# Antibody variants against a DUF951 domain-containing protein

The target, a DUF951 domain-containing protein: MDVQVGDILLMKKPHPCGERQFSVGRVGMDFRIRCTGCGREVMIPRAKVERNIKKIFRNGEEVEKNPPKPSQDSSI

The starting antibody Fv, numbered sequentially along each chain: VH: QVQLVQSGAEVKKPGASVKVSCKASGYTFTDWYINWVRQAPGQGLEWMGDIDAADGDPQYDKKFQGRVTMTRDTSISTAYMELSRLRSDDTAVYYCARSAGMSEEKFGMDVWGQGTTVTVSS VL: DIQMTQSPSFLSASVGDRVTITCRASQGISYSLAWYQQKPEKAPKRLIYAASNLSSGVPSRFSGSGSGTEFTLTISSLQPEDFATYYCQQEYGNYLTFGQGTKLEIK

Structure prediction before any mutation:
């Protein structure tokens, strides 16, 4: 899944404060993400974060979670 | 008083199916995953899979893929696990347990059902 | 699959002893590990989450440590109610796995 630092993630499950949007501070084996509602920062394993993502927003626009791999033929 | 209450014990013959229920109370059911874990007599814990209670998205351990179906009914806050083509080595206690995704404090399975004994014998 | 291996499989100890149970992951799992206690005919109870954090209501004699591939559960002064089977469980991936268990018996 293509998650980048600075993305806003809309999650399927809320943070305990009720907010479902998180900003991405770091990516890797664990993600460091911040609840946009209360500012609380959490470290959550990549697989858990990725399963919980409903939508990804980048520069204010929704991006595809799993963008298709470019084929050799798509360049034509 | 967060609780998971499971359906009662089952006795089945080889080749049959069993469906175990797990009713949740005291929390927002759709904010959590429900895991299914079994334990054969005298053996350790074996994770079978889980389900996202909100959208019904299941994950199954490869050992059970093709024989297990996990579902839920959000109107009654109840999860189900159905295991088909039962064999004698499916005799076990089956537990449901909840897990969270968005809070470090709630990682792992913090609340478990009481267990459902399933006996498969000819 | 991430395999979890506990040692020892059986442990005999006396009340008041310090006991240590170890858990090894087949690959790095960061701190994504939980410890459970299970008494006969009971559901497991979570003791530790995220390798080192005590669950609510768990006595402070229990502690967890480690990261990556090596993890330890310690009971600083064993009590009669601590005789049980202990399991580690990785939660790094979506597919969860348990260690084989450590049965702690009274000497």
């Amino acid at each position: 899944m293509d998650v980048q630092v600075g993305d806003i993630l809309l999650m399927k499950k809320p943070h305990p404060c009720g907010e479902r949007q998180f900003s991405v501070g770091r990516v890797g084996m664990d993600f460091r993400i911040r609840c946009t509602g209360c500012g609380r920062e959490v470290m959550i394993p990549r697989a858990k974060v990725e399963r919980n993502i409903k939508k990804i927003f980048r520069n204010g626009e929704e991006v595809e979670k799993n963008p298709p791999k470019p084929s050799q033929d798509s360049s034509i | 008083q967060v609780q998971l209450v499971q359906s009662g014990a089952e006795v089945k013959k080889p080749g049959a199916s069993v469906k175990v229920s797990c009713k949740a109370s005291g929390y927002t059911f759709t904010d959590w995953y429900i895991n299914w874990v079994r334990q054969a007599p005298g053996q350790g814990l074996e994770w079978m899979g889980d389900i996202d209670a909100a959208d019904g998205d299941p994950q199954y351990d490869k050992k059970f893929q093709g024989r297990v179906t996990m579902t839920r009914d959000t109107s009654i806050s109840t999860a189900y696990m159905e295991l088909s083509r039962l064999r004698s080595d499916d005799t076990a206690v089956y537990y449901c347990a909840r897990s969270a995704g968005m809070s470090e404090e709630k990682f792992g399975m913090d609340v478990w059902g009481q267990g459902t004994t399933v006996t498969v014998s000819s | 699959d991430i395999q979890m291996t506990q040692s020892p499989s059986f442990l005999s100890a006396s009340v008041g002893d310090r006991v240590t149970i170890t858990c090894r992951a087949s690959q790095g799992i960061s701190y994504s590990l939980a410890w459970y206690q299970q008494k006969p005919e009971k559901a497991p109870k979570r003791l530790i989450y995220a390798a080192s954090n005590l669950s609510s209501g768990v006595p402070s004699r229990f502690s967890g440590s480690g990261s990556g591939t090596e993890f330890t559960l310690t009971i600083s002064s064993l009590q009669p109610e601590d005789f049980a089977t202990y399991y580690c469980q990785q939660e790094y991936g979506n597919y969860l796995t348990f260690g084989q268990g450590t049965k702690l018996e009274i000497k």

Every structure and every effect of a mutation described here is computed, not measured.

## Step 1: light Tyr31→Phe

Light Tyr31, in CDR-L1, only grazes target Asp30. Removing its hydroxyl is predicted to be harmless, and the starting design remains the running best. The Phe ring rests against target Met43, and the hydroxyl seems dispensable at this stage.

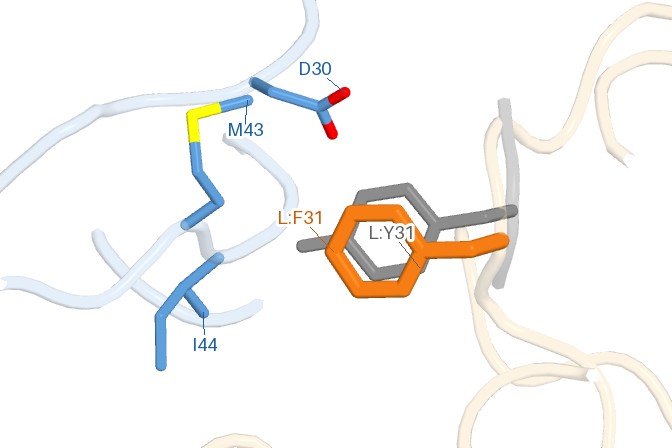
Light Tyr31→Phe, with the old side chain in gray, the new one in orange, and target Asp30, Met43 and Ile44 in blue. These views use one predicted model apiece and draw its polar contacts as dashes; the text goes by what most predictions agree on, which may be fewer bonds.

## Step 2: heavy Ala54→Asn and light Tyr31→Val

Heavy Ala54, in CDR-H2, brushes target Lys13, as light Tyr31 does target Asp30. Predicted binding hardly changes, so neither mutation is kept. Asn54 skims target Lys12 and Lys13, while Val31 makes no lasting contact, suggesting that the light-chain ring contributes little here.

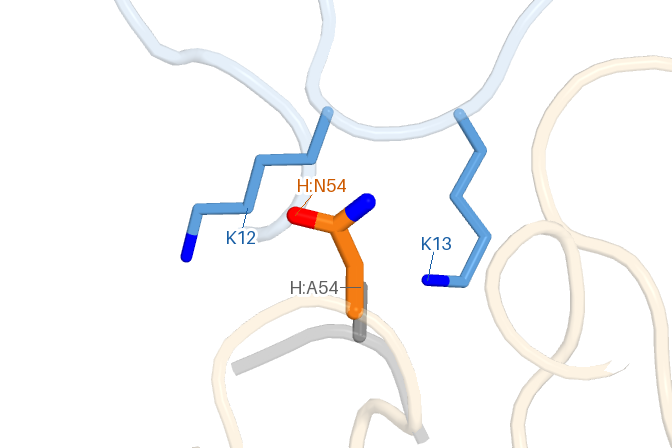
Heavy Ala54→Asn beside target Lys12 and Lys13.

## Step 3: light Glu91→Asp

Light Glu91, in CDR-L3, just reaches target Pro45 and Lys48. The shorter acid is about as likely to bind, by the model, and is set aside. Asp91 forms a salt bridge with target Lys48, but the cost of desolvating the charges may cancel the benefit.

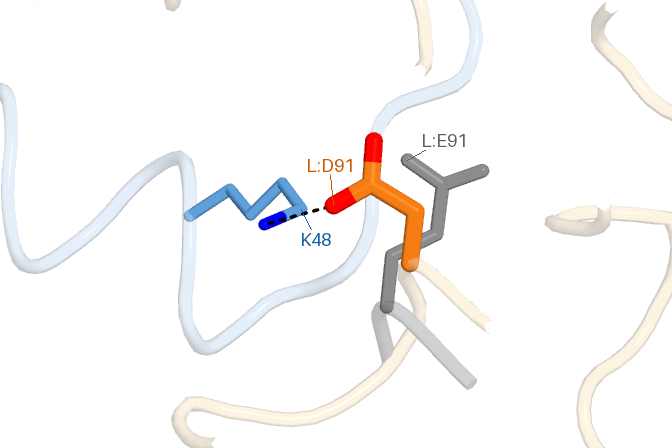
Light Glu91→Asp with target Lys48.

## Step 4: heavy Tyr33→Trp and Asp52→Trp

Heavy Tyr33, in CDR-H1, lies against target Lys13 and Arg51, and heavy Asp52, in CDR-H2, forms a salt bridge with that lysine. The pair of mutations is predicted to impair binding and is dropped. The model cannot place this variant reliably, so its contacts are unknown. Replacing the lysine's charge partner with a bulky ring is a plausible cause, though the two effects are not separated.

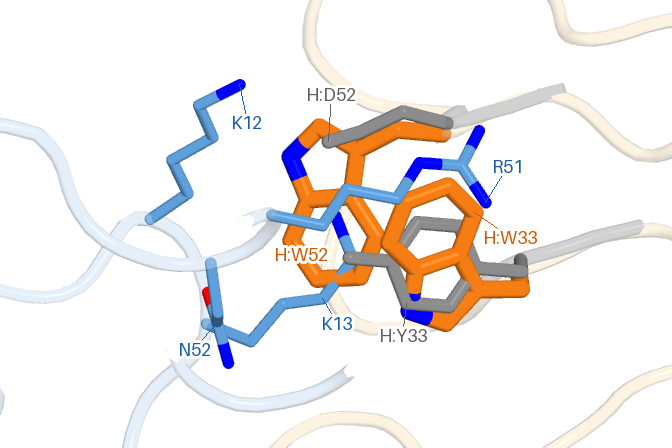
Heavy Tyr33→Trp and Asp52→Trp, overlaid on the earlier design's pose, with target Lys12, Lys13, Arg51 and Asn52.

## Step 5: light Ser32→Gln

In CDR-L1, light Ser32 has glancing contact with target Asp30 and Pro45. Gln brings neither a predicted gain nor a loss, and the running best stands. It brushes target Met43 and Lys48; meanwhile light Glu91 gains a backbone hydrogen bond to that lysine and light Tyr92 leaves target Met29. These shifts may offset each other.

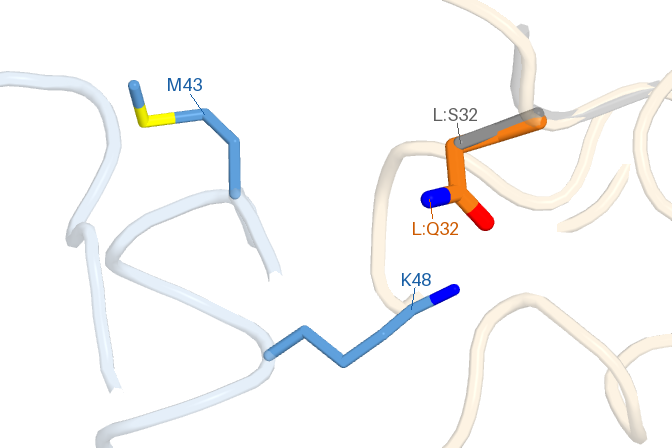
Light Ser32→Gln near target Met43 and Lys48, with the old binder superposed on the new pose.

## Step 6: heavy Gly101→Pro and Met102→Ile

In CDR-H3, heavy Gly101 skims target Ile44 and Asn52, while heavy Met102 nestles among target Met11, Lys13, Phe22, Ile44 and Asn52. Changing both is predicted to be harmless, but neither is retained. Ile102 keeps target Phe22 and Asn52, and Pro101 now meets target Lys13, perhaps making up for isoleucine's shorter reach.

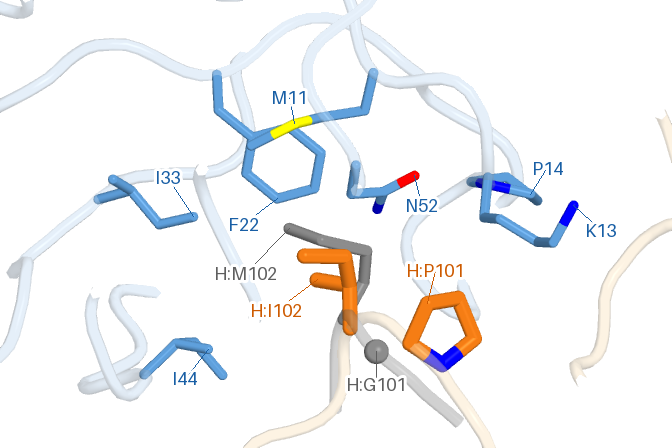
Heavy Gly101→Pro and Met102→Ile among target residues including Met11, Lys13, Phe22, Ile44 and Asn52.

## Step 7: heavy Tyr33→Asp

An acid replaces the heavy-chain ring that leans on target Lys13 and Arg51. Predicted binding is essentially unchanged, and Tyr stays. Asp33 forms a salt bridge with target Lys13 and heavy Asp57 gains one with target Arg51, but heavy Thr30 loses its backbone hydrogen bond to the lysine. Charge pairing apparently compensates for what is lost.

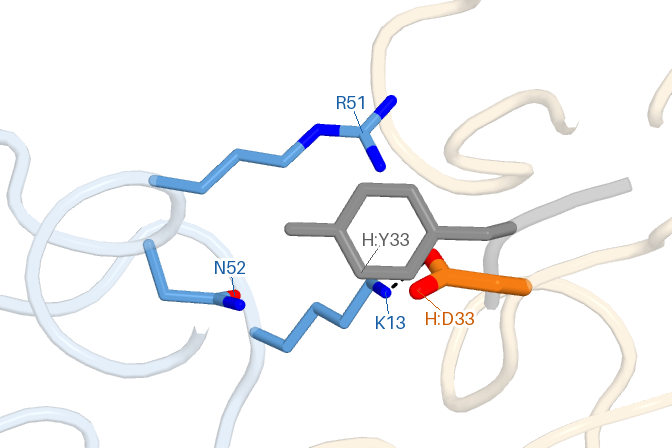
Heavy Tyr33→Asp with target Lys13, Arg51 and Asn52.

## Step 8: light Ser32→Asn and Asn94→Trp

Light Ser32 grazes target Asp30 and Pro45, and light Asn94, in CDR-L3, rests on target Ala47. The model finds the pair neutral, leaving the running best in place. Asn32 settles against target Pro45, Trp94 stays on target Ala47, and heavy Asp57 again pairs with target Arg51. The large indole seems to find little extra to hold.

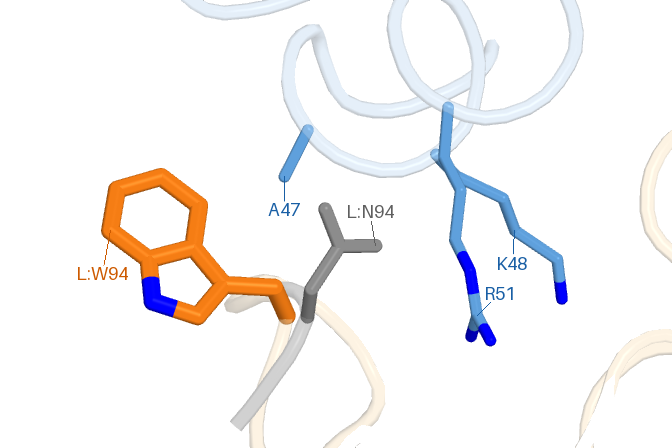
Light Asn94→Trp beside target Ala47, Lys48 and Arg51.

## Step 9: heavy Ala54→Asp

Heavy Ala54 has only marginal contact with target Lys13. Asp here is predicted to improve binding, and this variant becomes the running best. The new residue still only brushes the lysine, so direct contacts do not explain the result. Longer-range attraction to target Lys12 and Lys13 is plausible, and fits the lack of benefit from uncharged Asn in step 2, although that came with another mutation.

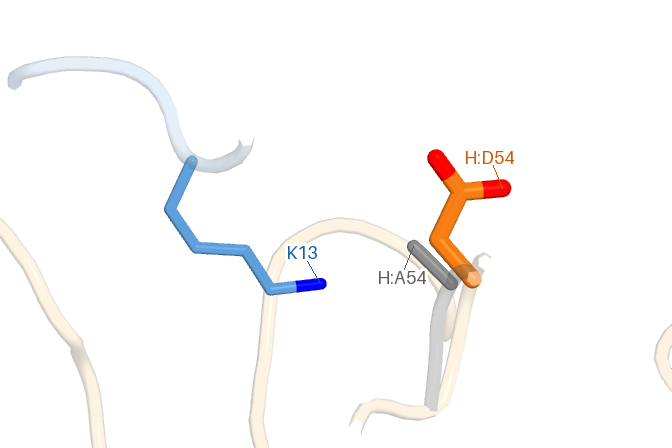
Heavy Ala54→Asp with target Lys13.

## Step 10: heavy Asp50→Trp and Gln59→Asp

Both CDR-H2 residues engage target Arg51, Asp50 through a salt bridge and Gln59 by lying alongside it. The result is a large predicted loss, and the pair is discarded. No dependable binding geometry emerges. Trp50 probably removes the arginine's charge partner and crowds the site, though Asp59 may share the blame.

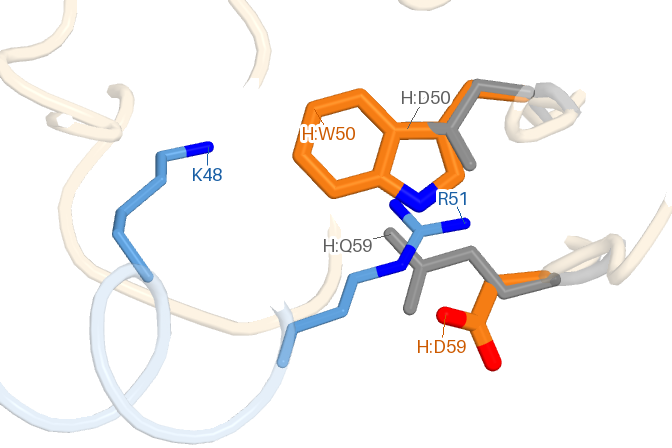
Heavy Asp50→Trp and Gln59→Asp, overlaid on the earlier design's pose, with target Lys48 and Arg51.

## Step 11: light Ser30→Arg and Tyr92→Ile

Light Ser30, in CDR-L1, hydrogen-bonds to target Asp30, and light Tyr92, in CDR-L3, covers target Met29 and Pro45. This variant is less likely to bind, by the model, and is not kept. Arg30 lies against target Met29 and forms a salt bridge with target Asp30, but approaches the similarly charged target Arg26. Ile92 retains only target Pro45. Repulsion, loss of the ring, or both could be responsible.

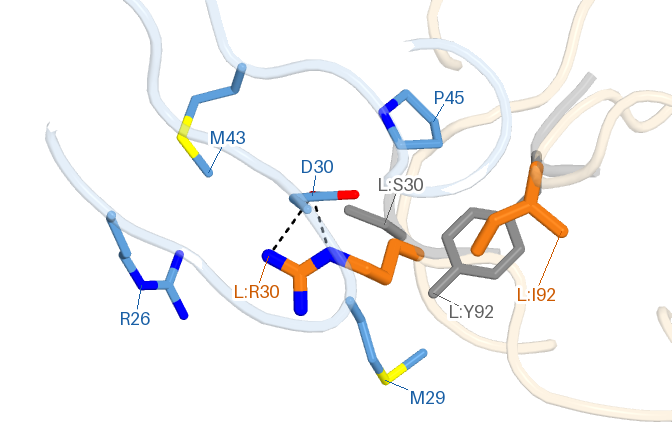
Light Ser30→Arg and Tyr92→Ile with target Arg26, Met29, Asp30, Met43 and Pro45.

## Step 12: heavy Asp52→Tyr and Gly101→Gln

Heavy Asp52 pairs with target Lys13, while heavy Gly101 lightly touches target Ile44 and Asn52. Together the mutations are predicted to be very harmful, and the running best holds. The modelled complex is too uncertain to read contacts from. As in step 4, an aromatic replaces Asp52, which points to the lost salt bridge, although Gln101 could also disturb CDR-H3.

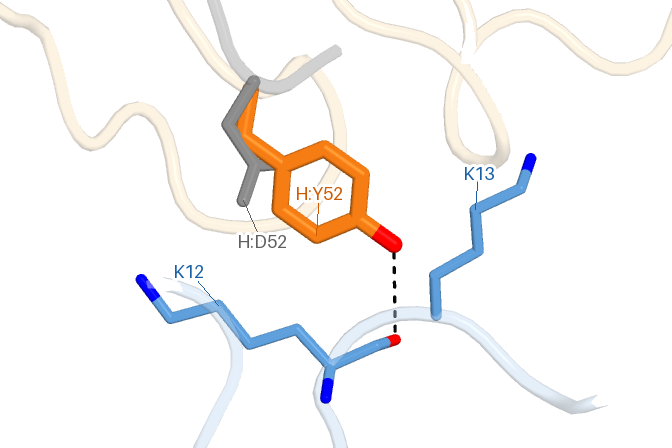
Heavy Asp52→Tyr beside target Lys12 and Lys13.

## Step 13: heavy Asp31→Leu and Tyr33→Trp

In CDR-H1, heavy Asp31 contacts target Pro14 and forms a salt bridge with target Arg20. Heavy Tyr33 lies against target Lys13 and Arg51 and now hydrogen-bonds to target Asn52. The combination gives a predicted gain, and both mutations join the running best.

Leu31 keeps the proline contact and Trp33 spans the lysine and arginine, without the old polar bonds. Light Glu91 gains a salt bridge with target Lys48, while heavy Met102 leaves target Pro14 and Ile44, and heavy Phe107 also leaves that isoleucine. More nonpolar surface against the proline and the long basic side chains may outweigh these losses. Since Trp33 is accommodated here, Trp52 looks the likelier culprit in step 4.

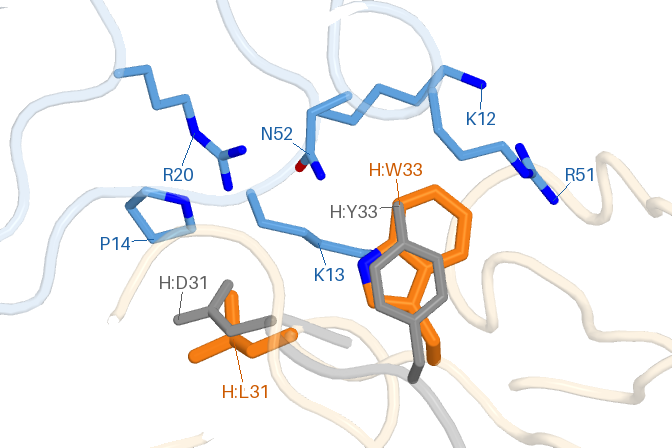
Heavy Asp31→Leu and Tyr33→Trp with target Lys12, Lys13, Pro14, Arg20, Arg51 and Asn52.

## Step 14: light Tyr92→Val and Tyr95→His

Light Tyr92 covers target Met29 and Pro45 and now hydrogen-bonds to the methionine's backbone; light Tyr95, also in CDR-L3, has no persistent target contact. The change is predicted to impair binding, so both tyrosines stay. Val92 keeps only the packing against target Met29. Heavy Met102 regains target Ile44, while heavy Phe107 loses target Lys48. Taken with step 11, this suggests that branched aliphatics cannot match Tyr92's reach, though neither step isolates it.

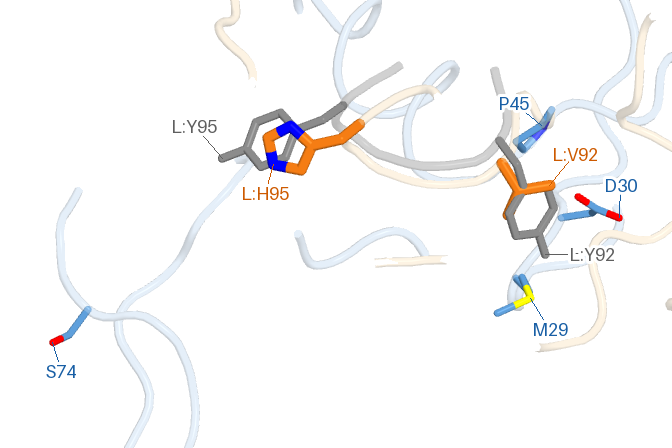
Light Tyr92→Val and Tyr95→His with target Met29, Asp30, Pro45 and Ser74.

## Step 15: heavy Trp32→Tyr and Ala100→Gln

Heavy Trp32, in CDR-H1, grazes target Lys13, and heavy Ala100, in CDR-H3, just reaches target Lys48. By the model, this variant is more likely to bind, and it becomes the running best. Tyr32 remains peripheral, whereas Gln100 lies against target Lys13. Heavy Met102 recovers target Pro14, and heavy Phe107 loses target Lys48. Fuller enclosure of target Lys13 may explain the gain, but neither mutation can be credited alone.

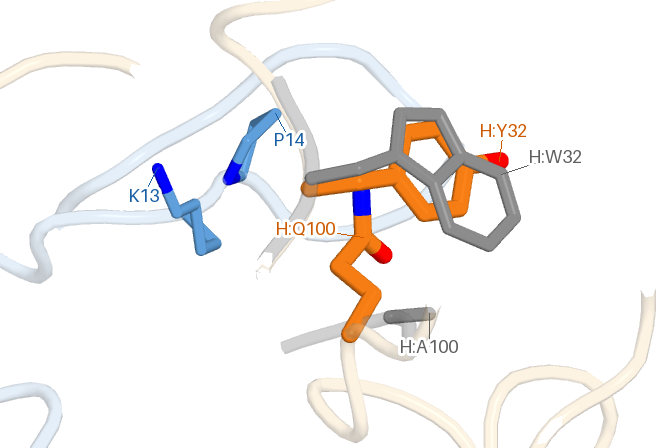
Heavy Trp32→Tyr and Ala100→Gln beside target Lys13 and Pro14.

## What this target wants from a binder

The best design overall: VH: QVQLVQSGAEVKKPGASVKVSCKASGYTFTLYWINWVRQAPGQGLEWMGDIDADDGDPQYDKKFQGRVTMTRDTSISTAYMELSRLRSDDTAVYYCARSQGMSEEKFGMDVWGQGTTVTVSS VL: DIQMTQSPSFLSASVGDRVTITCRASQGISYSLAWYQQKPEKAPKRLIYAASNLSSGVPSRFSGSGSGTEFTLTISSLQPEDFATYYCQQEYGNYLTFGQGTKLEIK

It carries heavy Asp31→Leu, Trp32→Tyr, Tyr33→Trp, Ala54→Asp and Ala100→Gln, with the light chain unchanged. The model places it confidently and finds it far more likely to bind than the starting design.

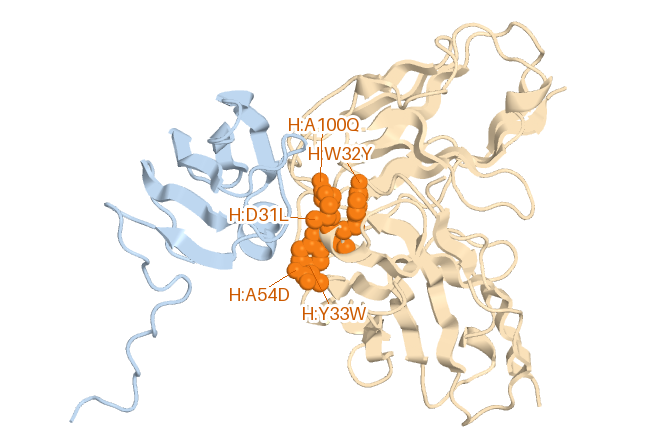
The whole final complex, with the target in pale blue, the binder in pale orange and the mutated side chains as orange spheres.

The predictions favor an acidic CDR-H2 facing target Lys12, Lys13 and Arg51. Heavy Asp50 pairs with target Arg51, heavy Asp52 with target Lys13, heavy Asp55 with target Lys12, and heavy Asp57 with target Lys12 and Arg51. Another acid at heavy 54 is the only mutation predicted to help on its own.

Around these charges, they favor close packing: heavy Trp33 across the basic side chains, heavy Leu31 on target Pro14, and heavy Gln100 along target Lys13, although each arrived as part of a pair. Heavy Met102 supplies a hydrophobic side chain near target Met11 and Phe22. On the light chain, they favor keeping Tyr92, with its ring over target Met29 and Pro45 and its hydrogen bond to the target backbone. Light 31, 32, 91 and 94 tolerate the replacements tried without predicted benefit.

On the evidence of paired mutations, the predictions argue against bulky aromatics in place of heavy Asp50 or Asp52, smaller aliphatics in place of light Tyr92, and positive charge at light 30, close to target Arg26.